# Designing a helical minibinder against a nucleotidase

The binder covered a patch of a nucleotidase from a Nitrospirota bacterium. On one side of that patch, a helix presented acidic side chains next to a hydrophobic strip. On the other lay a helical stretch rich in histidine and charged residues, and polar loops completed the surface. All the structures and binding effects described here were computed, and none was measured.

Target sequence: MNRTVSKAKRILGVDIDNVLAESDACLRTMIRQRFQIALDEKDITQYDYGAYGVTEEQLVEVFNLFNTDTCRTLKLIAGAKAALSRLTARYEIALVTSRNPASKESTEYWLKKKSLPYDQLHFNDEKHALGIPYYAFVEDRHEHAHRIASTGATVYLMTRPWNAMPLAHPNVHRVASWKEILRHLL

Starting binder sequence: QQDEAELEELARRARRAKKYFKSAIEYLEKSGDNSPEAQQLISILESEYYYYQRQYFKLRFLLKQLQ

Backbone model:
């Protein structure tokens, strides 16, 4: 006799910036408009705009505005909404961001405005240490990916200029798009 | 106020920490050691660098709110 047992959905961790939202493009536009410093995505080989002539004071100004206002207007990463809509049928979606917690209201506004489906939202720099048993995680930052993979999760690292270095963990896998991620998770 | 002075000290410490880790990464990169062990150490140092960079800018946000 086969019993149907209530199953907990496997948990998919998902970053927001540069995974769901075009945050780098927005930040480079803000820097260009406010300070006349032109940055090209291909040249951002470190996720640190300070390496490219932007001062700490300029970054403070840009990040403050981003967190309190401009992140409300971010464009979606290609395929992100369609992918989440399909994934919610099979996974519990935990959004985990290292954004400043002061951006919580603006982040929630954007998520609602874009009608993005999710089950949990976490603001924490130490994504690997939340006690969440991730089945998989989607990230753009190699340092986060490595630490999350060290807990036993599979990490899909979206290829970006700032994460092109050799990968040090066998559970981190490069992907180019949400389409590729879906081939692994569906 | 005393909260502002405490936040300023924490920001200075975060800035020193991020600079320390950046210098260590640069030293290892210039050493020419491409072994898996060196790559793993650089990865750990990068994780610390970016952690303190985020803390620094979050502290600068809080300081701006008090001013």
């Amino acid at each position: 006799m086969n019993r149907t047992v209530s199953k907990a959905k496997r948990i998919l961790g998902v970053d927001i910036d540069n995974v769901l939202a075009e945050s780098d493009a927005c930040l480079r536009t803000m820097i260009r408009q406010r300070f006349q410093i032109a940055l090209d995505e291909k040249d951002i080989t470190q996720y640190d705009y300070g390496a490219y002539g932007v001062t700490e004071e300029q970054l403070v100004e840009v990040f403050n505005l981003f967190n309190t206002d401009t992140c409300r207007t971010l464009k979606l990463i290609a395929g992100a909404k369609a992918a989440l809509s399909r994934l919610t049928a099979r996974y519990e979606i935990a959004l985990v961001t290292s954004r400043n917690p002061a951006s919580k209201e603006s982040t929630e506004y954007w998520l609602k405005k874009k009608s993005l489906p999710y089950d949990q939202l976490h603001f924490n720099d130490e994504k690997h240490a939340l006690g969440i048993p991730y089945y998989a995680f989607v990230e753009d930052r190699h340092e986060h990916a490595h630490r999350i993979a060290s807990t036993g999760a599979t990490v899909y690292l979206m290829t970006r200029p700032w994460n092109a270095m050799p990968l040090a963990h066998p559970n981190v896998h490069r992907v180019a798009s949400w389409k590729e991620i879906l081939r692994h998770l569906l | 106020q005393q909260d502002e002075a405490e936040l300023e000290e924490l920001a200075r410490r975060a800035r020193r920490a991020k600079k320390y880790f950046k210098s260590a990464i640069e030293y290892l990169e210039k050493s020419g050691d491409n072994s898996p062990e060196a790559q793993q150490l650089i990865s750990i140092l990068e994780s610390e660098y970016y952690y303190y960079q985020r803390q620094y800018f979050k502290l600068r946000f809080l300081l701006k709110q008090l001013q």

The 67-residue binder met the target mainly through its second helix, with a few contacts from its first. Each mutant was made from, and compared with, the template, meaning the best design up to that point.

## The Glu143 contact and the Ser98 loop

The Y50N mutant, modelled in complex with the target, was seemingly a much weaker binder. Binder Tyr50, on the second helix, had rested against target Glu143, whereas the mutant could not be placed reliably on the target. Asparagine is short and polar, and probably could not replace the broad surface of the ring.

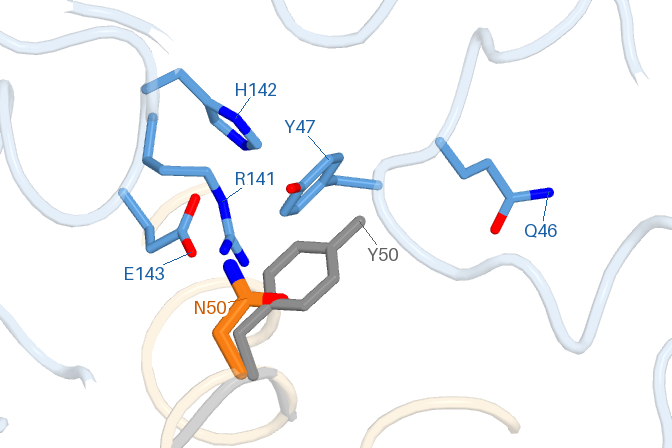
Y50N laid onto the template's pose near target Tyr47, Arg141 and Glu143, with the old side chain gray, the new one orange and target residues blue. Only one of the repeated predictions is pictured each time, with dashes for its possible hydrogen bonds; a bond that most other predictions lack is treated as absent in the text.

According to the structural model, K58W sharply decreased binding. Binder Lys58, also on the second helix, had formed a salt bridge with target Asp125, hydrogen-bonded to the backbone of Ser98 and lain along Asn100 and Pro101. No dependable complex emerged with tryptophan, whose rigid, neutral ring seemed a poor substitute for a flexible chain with a charged tip.

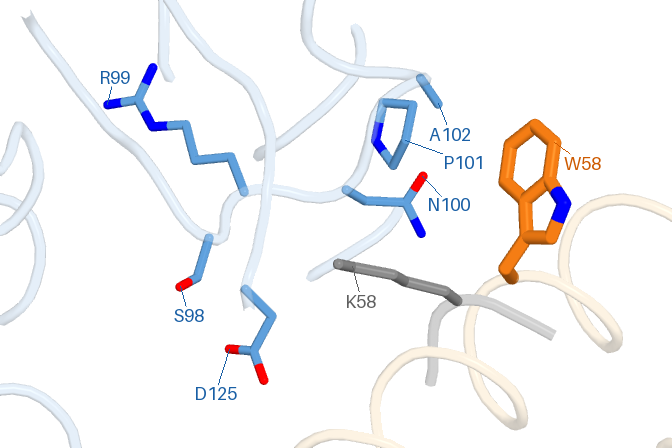
K58W beside target Ser98 through Ala102 and Asp125.

## The end of the second helix and the Ser98 loop

With Q65K, the binder's engagement with the target was predicted to be enhanced, and this mutant became the template. Neither glutamine nor lysine at this position, near the binder's C-terminus, kept up any contact with the target, so the contacts did not explain the gain. Extra positive charge might have suited the target's acidic residues, but that remained conjecture.

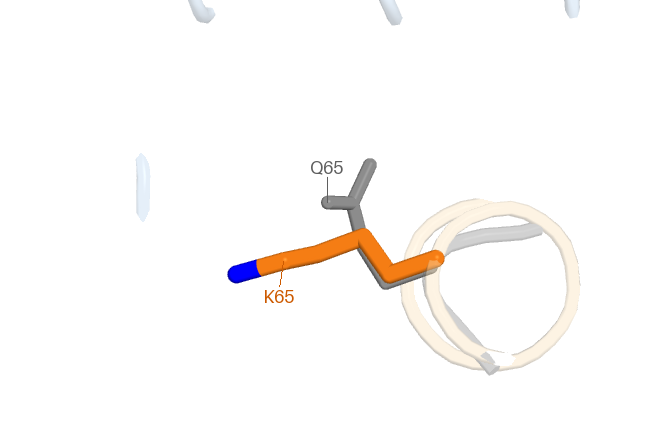
Q65K, with no target residue close enough to be drawn.

Relative to the new template, K58W seemed to strongly disfavor complex formation. Once again, the binding arrangement became uncertain when binder Lys58 was replaced. The added Lys65 apparently could not make up for the lost links to target Asp125 and the Ser98 loop.

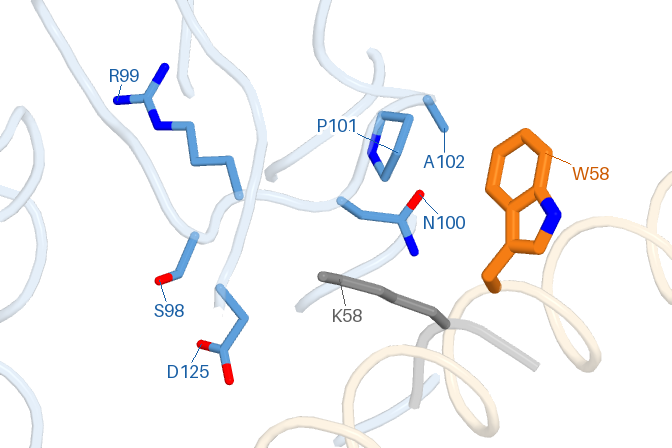
K58W in the Lys65 background, beside target Ser98, Asn100, Pro101 and Asp125.

## Around Glu56, Glu143 and Asp125

The predicted grip of the R15E mutant loosened greatly. Binder Arg15 had reached from the first helix to lie against target Glu56 and form a salt bridge with it. The mutant had no trustworthy placement, but the likely difficulty was charge reversal, which would have turned an attraction into repulsion between two carboxylates.

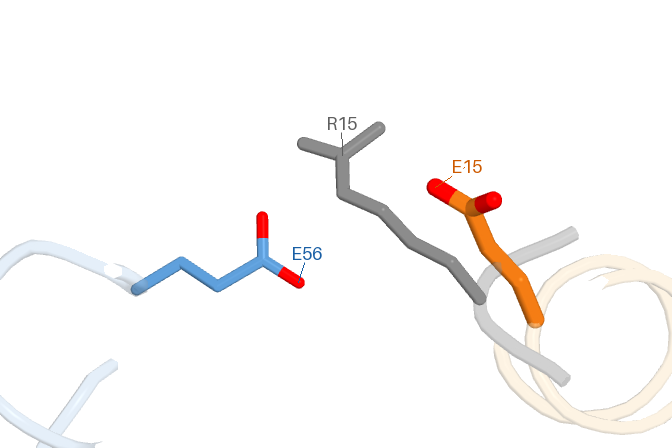
R15E next to target Glu56.

Modelled in the Lys65 background, Y50N appeared to be a far weaker binder. In this template, binder Tyr50 touched both Arg141 and Glu143 of the target, and asparagine again left the complex poorly defined. The repetition supported the idea that a large side chain was needed to span this surface.

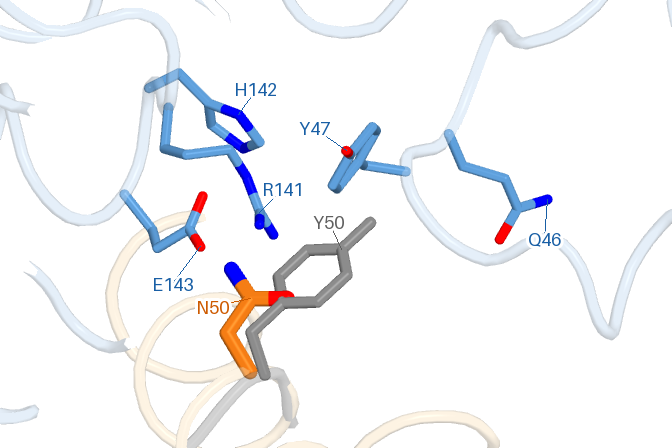
Y50N laid onto the Lys65 template's pose, near target Tyr47, Arg141 and Glu143.

The model indicated that Q55R greatly reduced binding. Binder Gln55, on the second helix, had hydrogen-bonded to target Asp125, and no convincing complex was obtained with arginine. Arginine often pairs well with aspartate, but this aspartate already had salt bridges to binder Arg54 and Lys58. Another long cation may have crowded and repelled its neighbors.

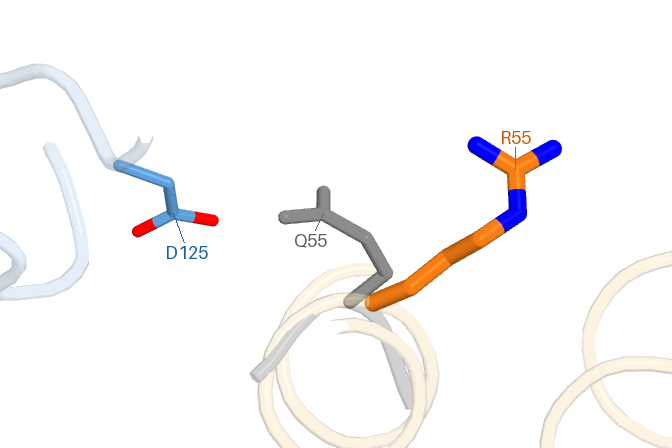
Q55R next to target Asp125.

## The helix bearing Glu56 and Glu57

If the binder took on R60F, its engagement was expected to be severely impaired. Binder Arg60, on the second helix, had done two jobs, pairing with target Glu57 and leaning against Val60. Phenylalanine could in principle have covered the valine, but offered the glutamate no charge. This explanation stayed tentative because the mutant's position on the target was unresolved.

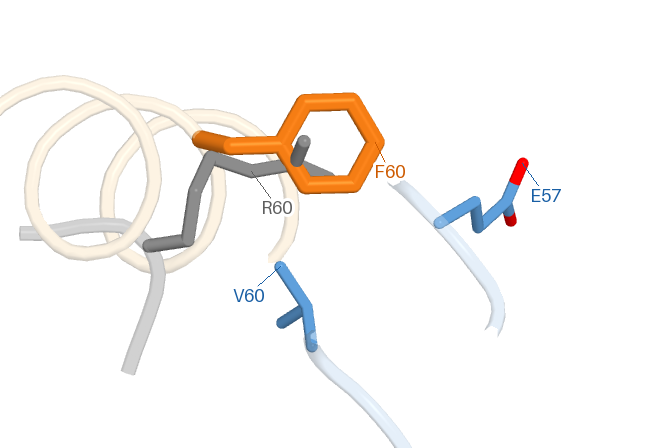
R60F beside target Glu57 and Val60.

Compared with the template, Y56K seemed to make complex formation much less favorable. Binder Tyr56, on the second helix, had lain against target Glu56 and hydrogen-bonded to it, while the lysine mutant yielded no credible arrangement. Glu56 was already paired with binder Arg15 and Lys18, so more charge was perhaps worth less than a ring bearing a well-placed donor.

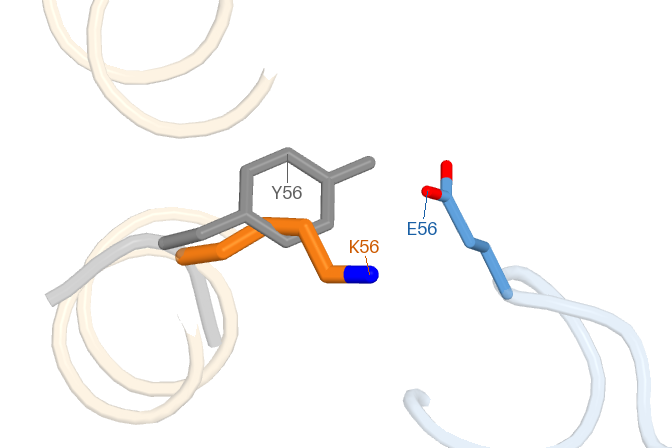
Y56K laid onto the template's pose, next to target Glu56.

With Y56F, the modelled hold on the target slackened considerably. Phenylalanine kept the ring contact with target Glu56 but lost the hydrogen bond, and binder Lys58 also lost its bond to the backbone of target Ser98. Because this mutation removed only a hydroxyl, the two mutants together suggested that neither a ring nor a charged donor sufficed alone. Tyrosine supplied both ring and donor.

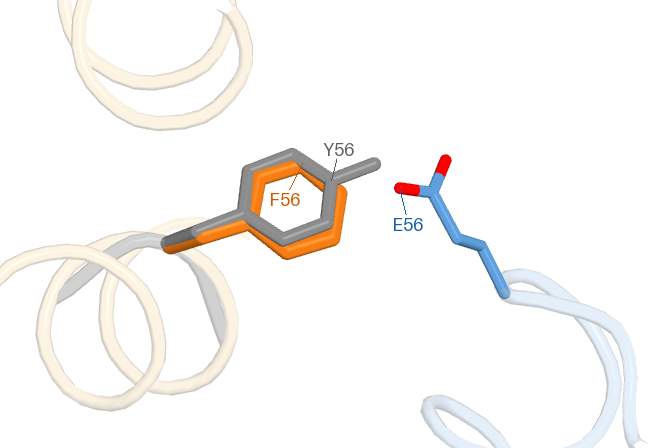
Y56F next to target Glu56.

## Between Asp125 and Glu143

In the modelled complex, R54K was seemingly a much poorer binder. Arg54, in the middle of the binder's second helix, had touched target Ser98 and Asp125 and formed salt bridges with both Asp125 and Glu143, despite lying near the positive Arg141. Lysine kept the charge, yet the mutant found no reliable placement. Its single amino group may have been unable to reproduce the contacts of arginine's broad guanidinium group.

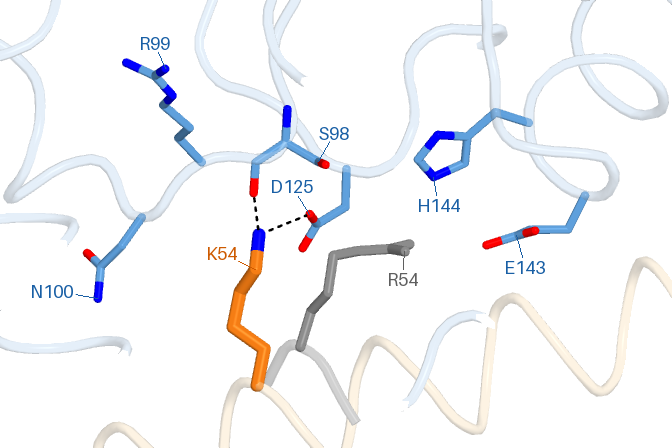
R54K among target Ser98, Asp125, Glu143 and His144.

According to the model, R54N left binding about the same, and the template kept Arg54. Asparagine gave up both salt bridges, but sat against target Asp125, hydrogen-bonded to it and to the Ser98 backbone, and avoided the like charge of Arg141. Elsewhere, binder Tyr50 gained contact with target Tyr47, while binder Gln53 lost its hydrogen bond to target Asp48. Positive charge at position 54 thus appeared neither necessary nor sufficient. Arginine and asparagine can both donate hydrogen bonds from a planar group, a geometry that lysine lacks and that may have mattered more.

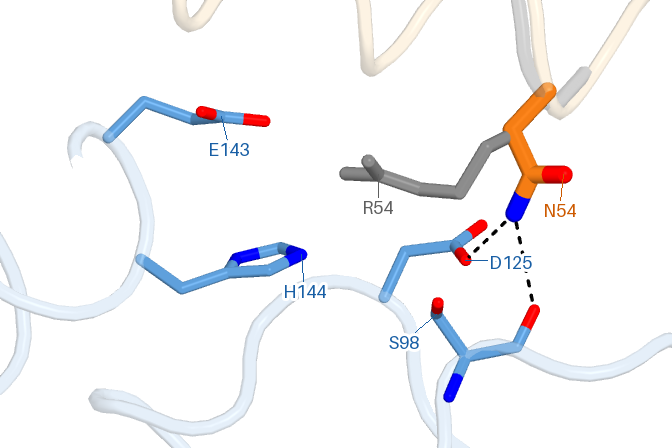
R54N among target Ser98, Asp125, Glu143 and His144.

## The Asp48 loop and the histidine-rich helix

Introducing Q53L was predicted to enhance engagement, and the mutation joined Q65K in the template. On the binder's second helix, Gln53 had hydrogen-bonded to target Asp48, whereas leucine simply nestled against that residue. Binder Phe57 gained contact with target Glu56, and binder Lys58 lost contact with target Pro101. Close fit, perhaps aided by leucine's preference for helices, seemed to outweigh the hydrogen bond.

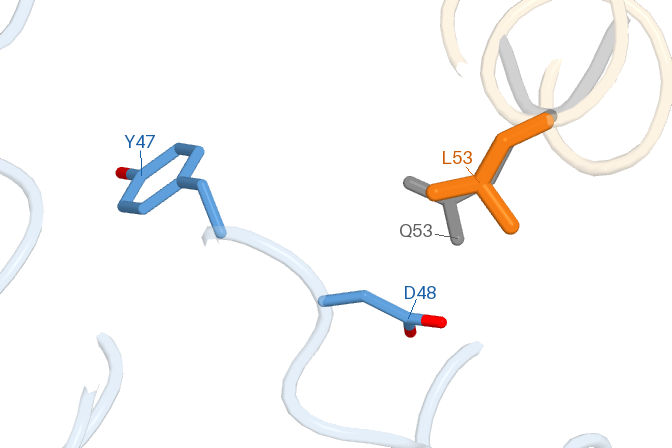
Q53L beside target Tyr47 and Asp48.

Relative to this template, E46D seemed to leave complex formation largely unaffected, and it was not carried forward. Binder Glu46, earlier on the second helix, had hydrogen-bonded to target His142 and touched the similarly charged Glu143. The shorter aspartate lost both contacts while staying near that negative charge, and binder Tyr50 gained contact with target Tyr47. The lost contacts were possibly of modest value, or offset by the new one.

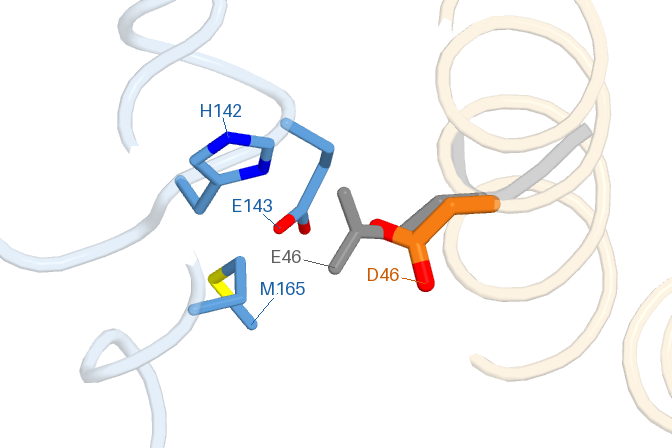
E46D near target His142, Glu143 and Met165.

The computed grip of the S43L mutant tightened, making it the new template. Ser43, on the binder's second helix, had touched only target His146, while leucine reached Leu167 as well. Binder Ser47 also gained contact with target Glu143, and binder Tyr50 with target Tyr47 and Arg141. The larger nonpolar side chain probably covered a hydrophobic spot and helped seat this part of the helix.

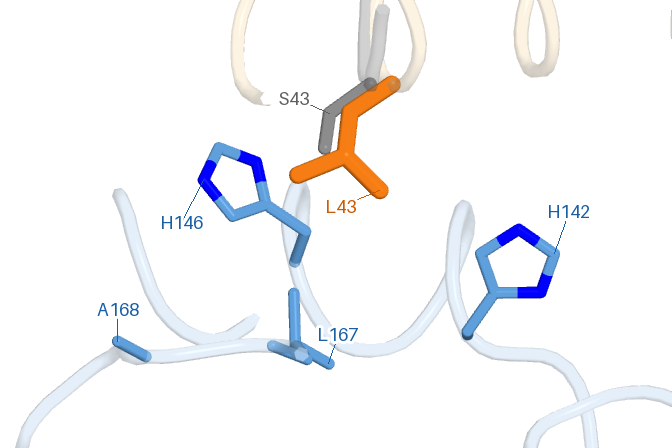
S43L near target His142, His146, Leu167 and Ala168.

## The whole interface

The best design overall carried S43L+Q53L+Q65K and was predicted to bind far better than the starting design, with a confidently modelled interface.

Final binder sequence: QQDEAELEELARRARRAKKYFKSAIEYLEKSGDNSPEAQQLILILESEYYYYLRQYFKLRFLLKKLQ

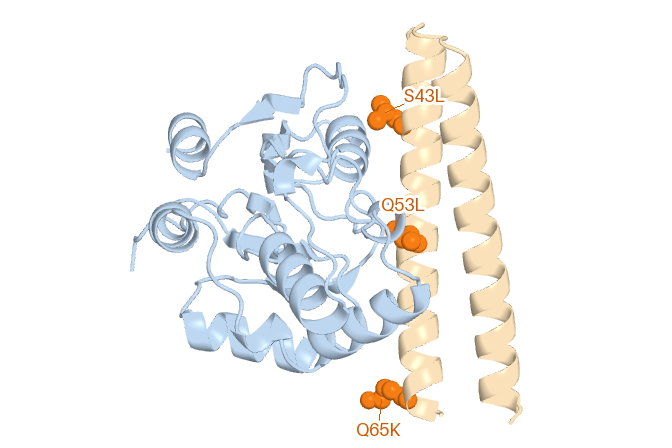
The whole final complex, with the target pale blue, the binder pale orange and the side chains of S43L, Q53L and Q65K as orange spheres.

The predictions favored a binder that met the target's acidic residues with specific partners: Arg15 and Tyr56 for target Glu56, Arg60 for Glu57, and Gln55 and Lys58 for Asp125. Binder position 54 accepted arginine or asparagine, and position 46 either acidic residue. Binder Phe57 and Phe61 covered the surface from target Leu59 to Thr68, although neither was mutated.

The models also favored a large ring at binder position 50, leucine at 43 against target His146 and Leu167, leucine at 53 against target Asp48, and lysine at 65 for reasons that stayed unclear. They argued against reversing the charge at 15, shrinking 50 to asparagine, removing the hydroxyl at 56, and replacing the cations at 58 or 60 with aromatic rings. Nor did a nearby target acid justify just any cation, since lysine at 54 or 56 and arginine at 55 were all predicted to weaken binding greatly.